Q: The target is a putative pterin-4-alpha-carbinolamine dehydratase from Pseudomonadaceae: MSDAQPSQVQAAAAEESRVSDEELTTLLEQIPDWNIRVRNGVKQLEKVYGFKDFKQALNFVNAVGGMAEKANHHPALLLEWGQVTVTWWSHEIKGLHPRDFQLASRTDELSK

The starting antibody Fv is: VH: EVQLLESGGGLVQPGGSLRLSCAASGFTFSDYTMSWVRQAPGKGLEWVSAIKGDGNTTYYADSVKGRFTISRDNSKNTLYLQMNSLRDEDTAVYYCAKDGDPALGDDGDDWGQGTLVTVSS VL: DIQMTQSPSSLSASVGDRVTITCQASQDVFKFLNWYQQRPGKAPKLLIFEADKLETGVPSRFSGSGSGTDFTFTISSLQPEDIATYYCQQDFLYPFTFGQGTKLEIK

Computed backbone of the complex, before any changes:
Amino acid sequence: MSDAQPSQVQAAAAEESRVSDEELTTLLEQIPDWNIRVRNGVKQLEKVYGFKDFKQALNFVNAVGGMAEKANHHPALLLEWGQVTVTWWSHEIKGLHPRDFQLASRTDELSK
Amino acid sequence: EVQLLESGGGLVQPGGSLRLSCAASGFTFSDYTMSWVRQAPGKGLEWVSAIKGDGNTTYYADSVKGRFTISRDNSKNTLYLQMNSLRDEDTAVYYCAKDGDPALGDDGDDWGQGTLVTVSS
Amino acid sequence: DIQMTQSPSSLSASVGDRVTITCQASQDVFKFLNWYQQRPGKAPKLLIFEADKLETGVPSRFSGSGSGTDFTFTISSLQPEDIATYYCQQDFLYPFTFGQGTKLEIK
């Protein structure tokens, strides 16, 4: 009989939910301008978008924010003059889930 | 096939209470935001309330805040709307809706057939 | 709250006509704008999402355009089954408000 601790069960479930290294390669082909960044052992999808001024960058932040709120899944957004850095990952599994790739692709649509 | 079936509508006096239910099937209920939208006779659509998939985040129209409570039971695939302190202007057909979700690649929504609530003396 | 204003409130057109309905938001909603059809006695049905994307199974005579605050819904060639009331709705910020509706009738 298993008497695994709750934290061990949660860690195993999170590992099962994260995209594999093989899946990662295939999924990144769908979003070629996105990069993998690792922060504190957590894989994240990140892209930097350029804009002509701060107002256009701010508008983009708000559009991504609106999409994130509808999806109930939220990125990190770094707003600078003429530039926005968007970072997607899934906090609850401490890594990447297929939904992060979906939202990265939808973020590209919002930038056009 | 997504199916949403509202129930619990009826005639109630002003100041009364009523609880609406919406039985859901054909999708993973706990993944989706659910909404209530109402339509007074001969009038347009009015968004009323929404609740996120895990049941922890709720939103309300100002016209119903403090009187209505949205909730869900994910184990029963059922959405609820508790309506208290009912007024004449709450008379409407109440629709249950499944909201689309960009994170799931499912942008379509689905609606029930509605249940009529009549608030009258 | 974001107020949505449709124009016109009603219109009559002949089969085969091009029909255009407009929707204006009181503030920027980007492309977070939906169009619904409600036939008499029926629940609303989503036709267009994200301003210009056609829902699955919706005939290609329906289209949408616009971004920001000004949006347009078009039926390229009106059919008898298109008799309905049409609503825009923003889904950028809660509450997700609707326009007042446009009642479409056949002459």

A: All structures, gains, losses and ties here are computed estimates, not measurements.

Q: Numbering each chain sequentially, with target residues unprefixed, the first design swaps P to W at position H:102, D to W at H:107 and F to A at L:32. The proline touches M67, K70 and A71, the aspartate pairs with R106, and the phenylalanine meets A63, M67 and L110. Which way does binding move?

A: Predicted binding deteriorates sharply, and no reliable pose emerges. Added bulk, a lost salt bridge and lost hydrophobic packing could each contribute.

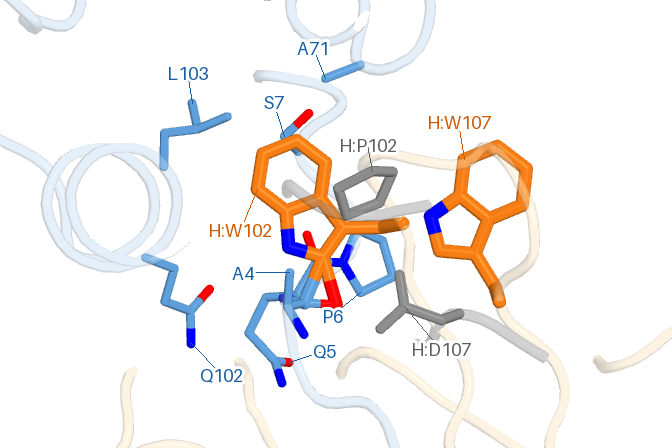
P to W at H:102 and D to W at H:107, old side chains gray and new orange, with target residues including A71, Q102 and L103 blue. Dashes in these pictures mark polar contacts in a single prediction; the description keeps to bonds found in a majority of the models.

Q: Next come P to V at H:102, A to T at H:103 and F to L at L:92. The alanine touches L103, the phenylalanine N62 and G66. Is this a poorer binder?

A: Yes, far poorer in prediction, with its placement uncertain. Branched side chains may fit the heavy CDR3 loop badly, but no swap is isolated.

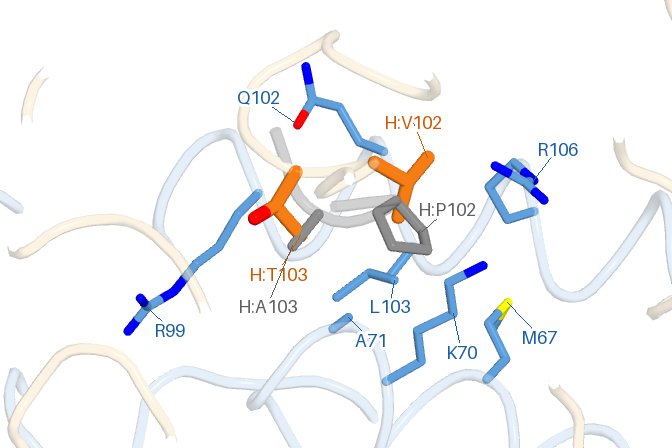
P to V at H:102 and A to T at H:103, with M67, K70, A71 and L103.

Q: Does P to G at H:102 damage the interface when joined by T to S at H:58 and D to K at H:99, two sites lacking steady target contact?

A: Yes, binding is expected to suffer greatly, and no dependable pose forms. Glycine's flexibility or the charge reversal may unsettle the loop.

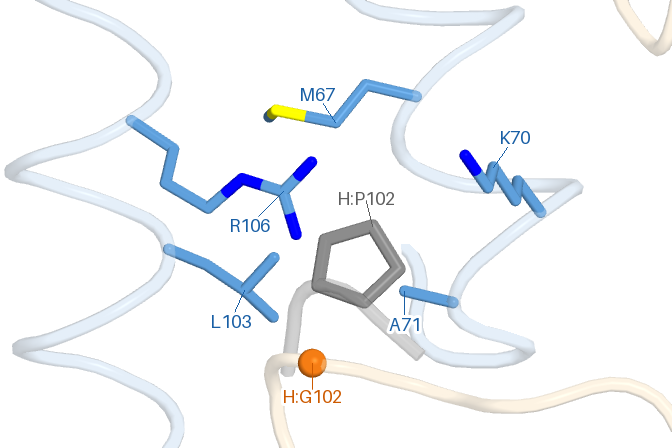
P to G at H:102, with M67, K70 and A71.

Q: What about P to R at H:102, A to R at H:103 and D to N at L:91, where the aspartate forms a salt bridge with K70?

A: Modelled binding falls steeply, again without a trustworthy pose. Adding positive charge near K70, R99 and R106 plausibly causes repulsion.

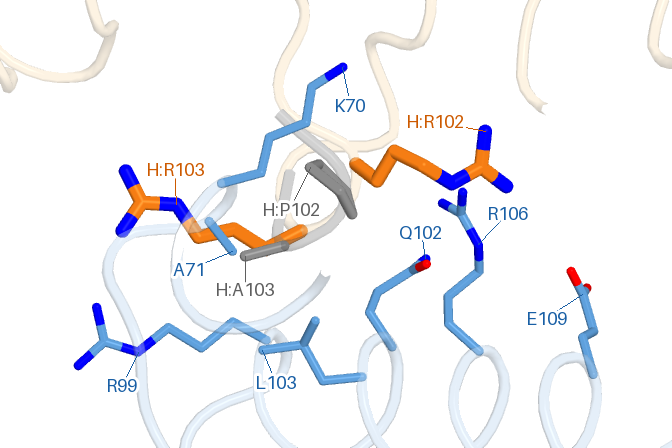
P to R at H:102 and A to R at H:103, laid onto the earlier pose, with K70, R99 and R106.

Q: L:F30 rests against N59, N62 and A63. Does F to H there make a poorer binder than the start?

A: No, a better one is predicted, and it becomes the best design so far. Histidine keeps N59 and A63, and its smaller, polar ring may suit this asparagine-lined patch.

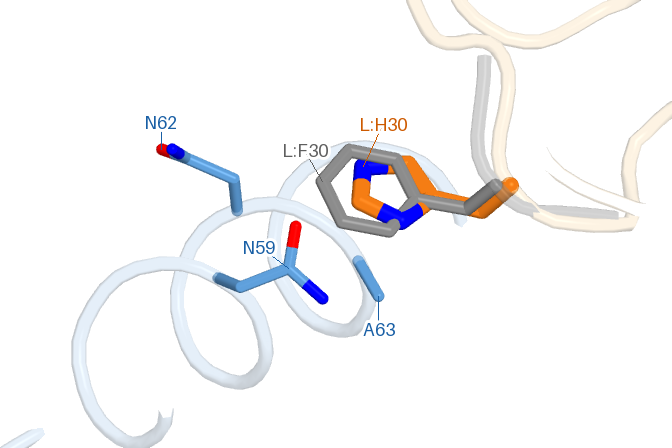
F to H at L:30, with N59, N62 and A63.

Q: H:K52 hydrogen-bonds to the backbone of E69 and K70 and touches N72. Does K to Y there do harm?

A: No, computed binding holds, though the swap is not kept. Tyrosine retains the E69 backbone bond and N72 contact, which apparently suffices.

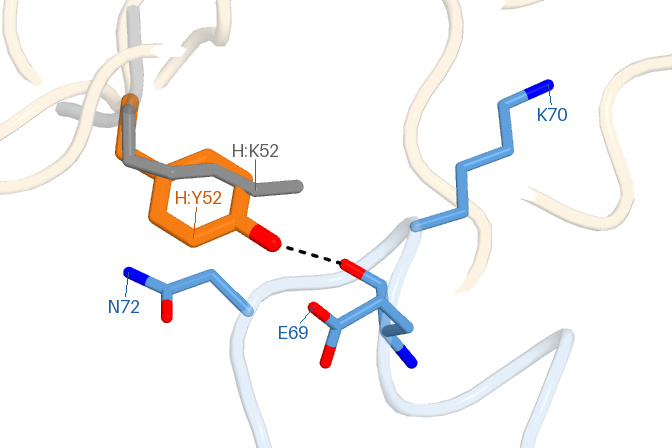
K to Y at H:52, with E69, K70 and N72.

Q: Now K to Y at H:52 comes with D to E at L:28, which grazes N59, and L to E at L:93, which has no steady contact. How does binding shift?

A: Predicted binding improves, and all three swaps carry forward. H:Y52 now also hydrogen-bonds to the E69 side chain, while the glutamates add no contacts. Since tyrosine alone is neutral, one or both light-chain swaps probably help indirectly.

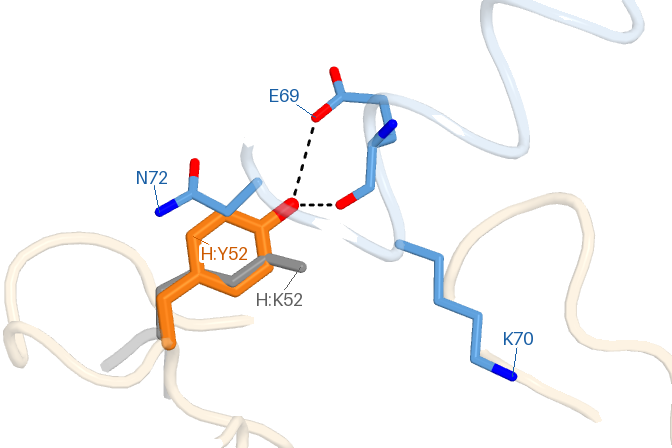
K to Y at H:52, alongside E69, K70 and N72.

Q: Is the binder poorer with only T to S at H:58, a site without lasting target contact?

A: No, it is modelled as better and becomes the best design so far. Serine makes no steady contact either, but L:F96 now meets K70. A subtle repositioning is possible, though the cause is unclear.

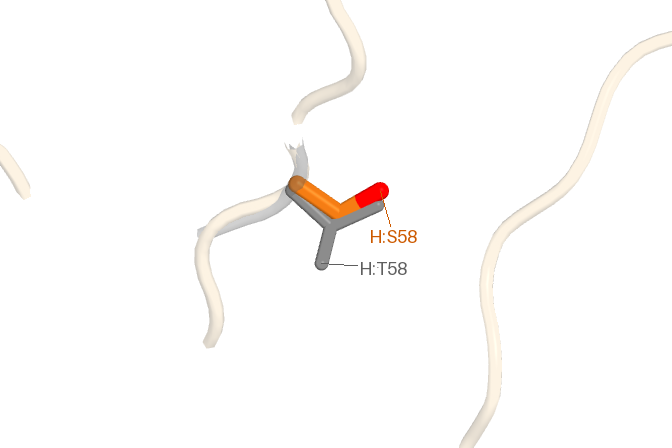
T to S at H:58, with no target residue close enough to draw.

Q: Do Y to R at H:52, P to W at H:102 and A to S at H:103 hurt? These sites hold E69 and N72, the M67 patch, and L103, respectively.

A: Yes, predicted binding suffers badly. Arginine gains a salt bridge with E69 and serine reaches R99, but tryptophan lies against M67 and R106, leaving K70 and A71. L:F96 also loses K70. The disturbed packing may outweigh the gains.

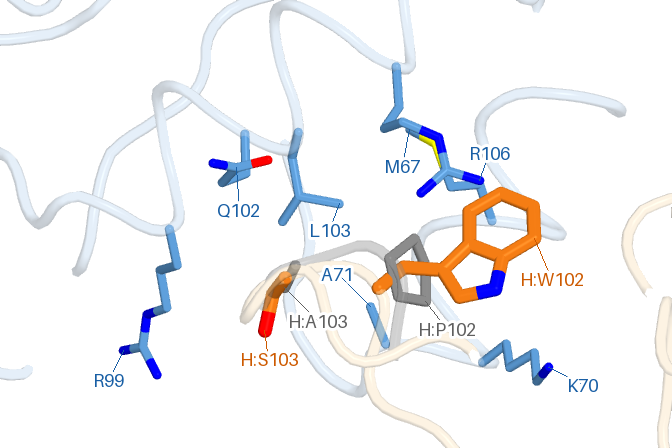
P to W at H:102 and A to S at H:103, with M67, R99, L103 and R106.

Q: Where does binding go with Y to D at H:52, D to N at H:54 and Y to W at H:59? H:Y52 bonds to E69, H:D54 brushes N72 and H:Y59 brushes E69.

A: Downward, by prediction. H:D52 bonds to N72, H:W59 leans on it, H:N54 loses touch, and L:H30 gains N62. Losing the E69 hydrogen bonds and placing an acid nearby may be responsible.

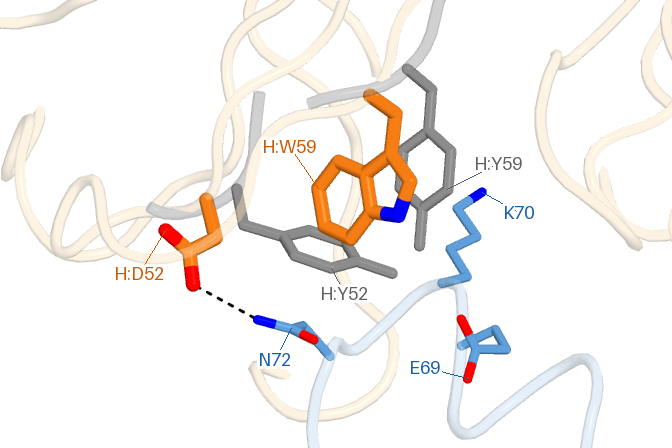
Y to D at H:52 and Y to W at H:59, with E69, K70 and N72.

Q: L:Y94 only skims E69 and K70. Does Y to L there give a poorer binder?

A: Yes, a much poorer one is predicted. Leucine has no steady contact, and L:F96 leaves K70. The tyrosine ring may brace neighbouring residues, since its own contacts hardly explain such a drop.

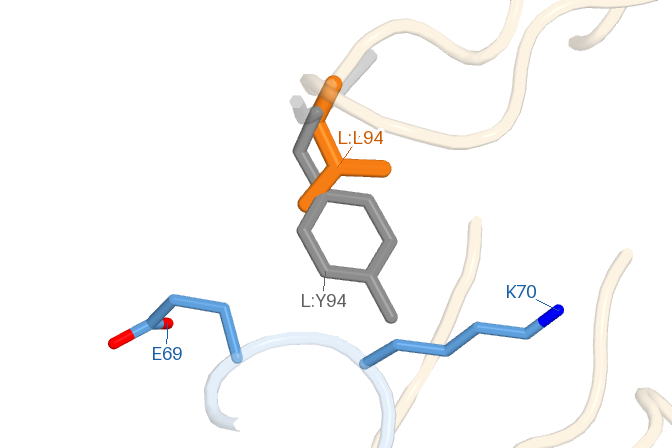
Y to L at L:94, with E69 and K70.

Q: Is N to G at H:56, which has no stable target contact, damaging?

A: No, binding is expected to hold, probably because neither residue engages the target. Asparagine stays.

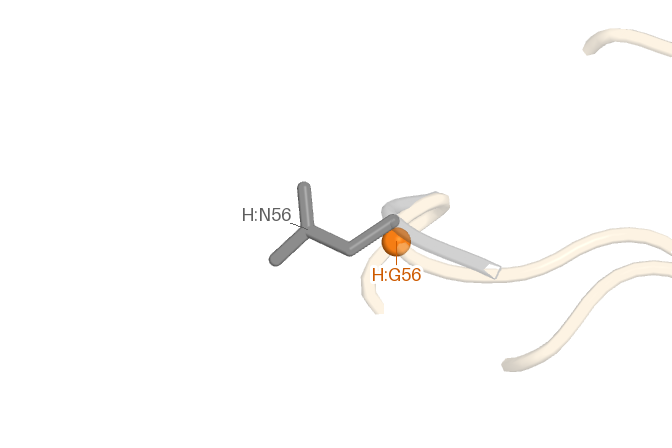
N to G at H:56, with no target residue in range.

Q: What follows from D to E at H:54, G to D at H:100 and A to V at H:103? The first two sites graze N72 and K70, respectively, and the alanine touches L103.

A: Computed binding deteriorates greatly. H:E54 loses N72, H:D100 still grazes K70, and valine adds R99 and Q102. However, H:P102 loses M67 and H:D107 loses its R106 salt bridge, suggesting that the larger residues displace the loop.

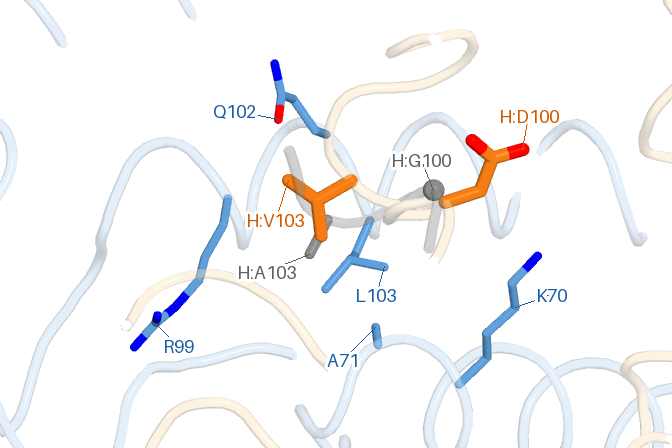
A to V at H:103 and G to D at H:100, with K70, R99, Q102 and L103.

Q: H:T33 lightly touches K70. Is the binder poorer with T to S there?

A: No, it is predicted to be equivalent, so threonine stays. Serine still brushes K70, and H:Y59 gains a hydrogen bond to E69 without evident benefit. The methyl group seems dispensable.

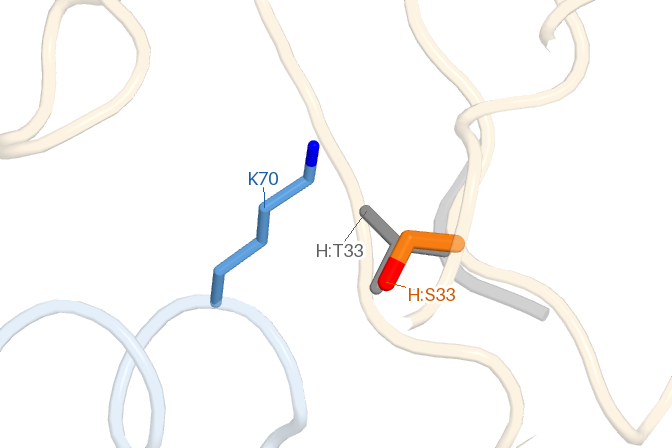
T to S at H:33, with K70.

Q: Does V to I at L:29, which lacks steady contact, harm the interface?

A: No, modelled binding holds, and valine stays. Isoleucine also remains off the target. L:F96 loses K70, so that contact alone seems not to be decisive.

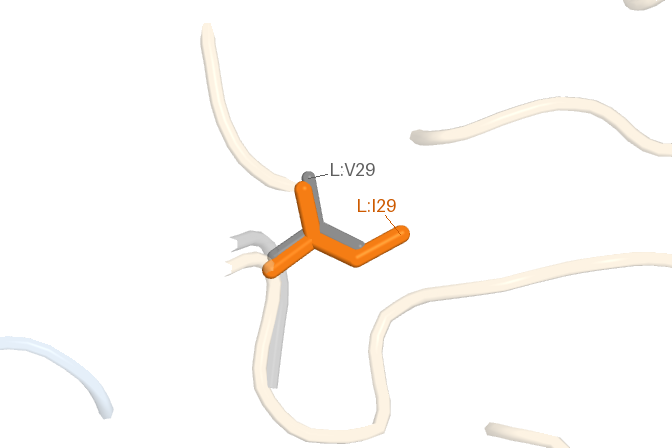
V to I at L:29, with no target residue near enough to show.

Q: Which design is best overall?

A: It combines K to Y at H:52, T to S at H:58, D to E at L:28, F to H at L:30 and L to E at L:93. Predicted to bind far better than the start, it reads: VH: EVQLLESGGGLVQPGGSLRLSCAASGFTFSDYTMSWVRQAPGKGLEWVSAIYGDGNTSYYADSVKGRFTISRDNSKNTLYLQMNSLRDEDTAVYYCAKDGDPALGDDGDDWGQGTLVTVSS VL: DIQMTQSPSSLSASVGDRVTITCQASQEVHKFLNWYQQRPGKAPKLLIFEADKLETGVPSRFSGSGSGTDFTFTISSLQPEDIATYYCQQDFEYPFTFGQGTKLEIK

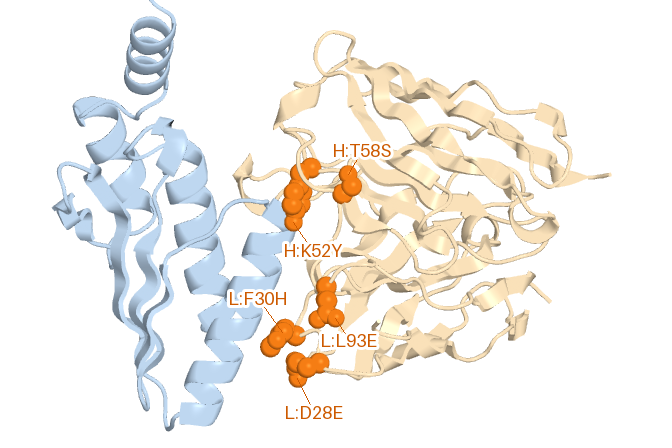
The final complex, target pale blue and binder pale orange, with changed side chains as orange spheres.

Q: What does this target want from a binder?

A: The predictions favor compact H:P102 and H:A103 against M67, K70, A71 and L103, with aromatic L:F32 on A63, M67 and L110, and L:F92 on N62 and G66. Acids meet the target's bases: L:D91 pairs with K70, and H:D107 and L:E50 with R106. None of these is swapped alone, so their individual importance is uncertain.

Single swaps support histidine at L:30, serine at H:58 and keeping tyrosine at L:94. H:Y52, bonding to E69, is favored in company with L:E28 and L:E93. The predictions argue against replacing H:P102, enlarging H:A103, adding positive charge near K70 and R106, or giving up the E69 hydrogen bonds.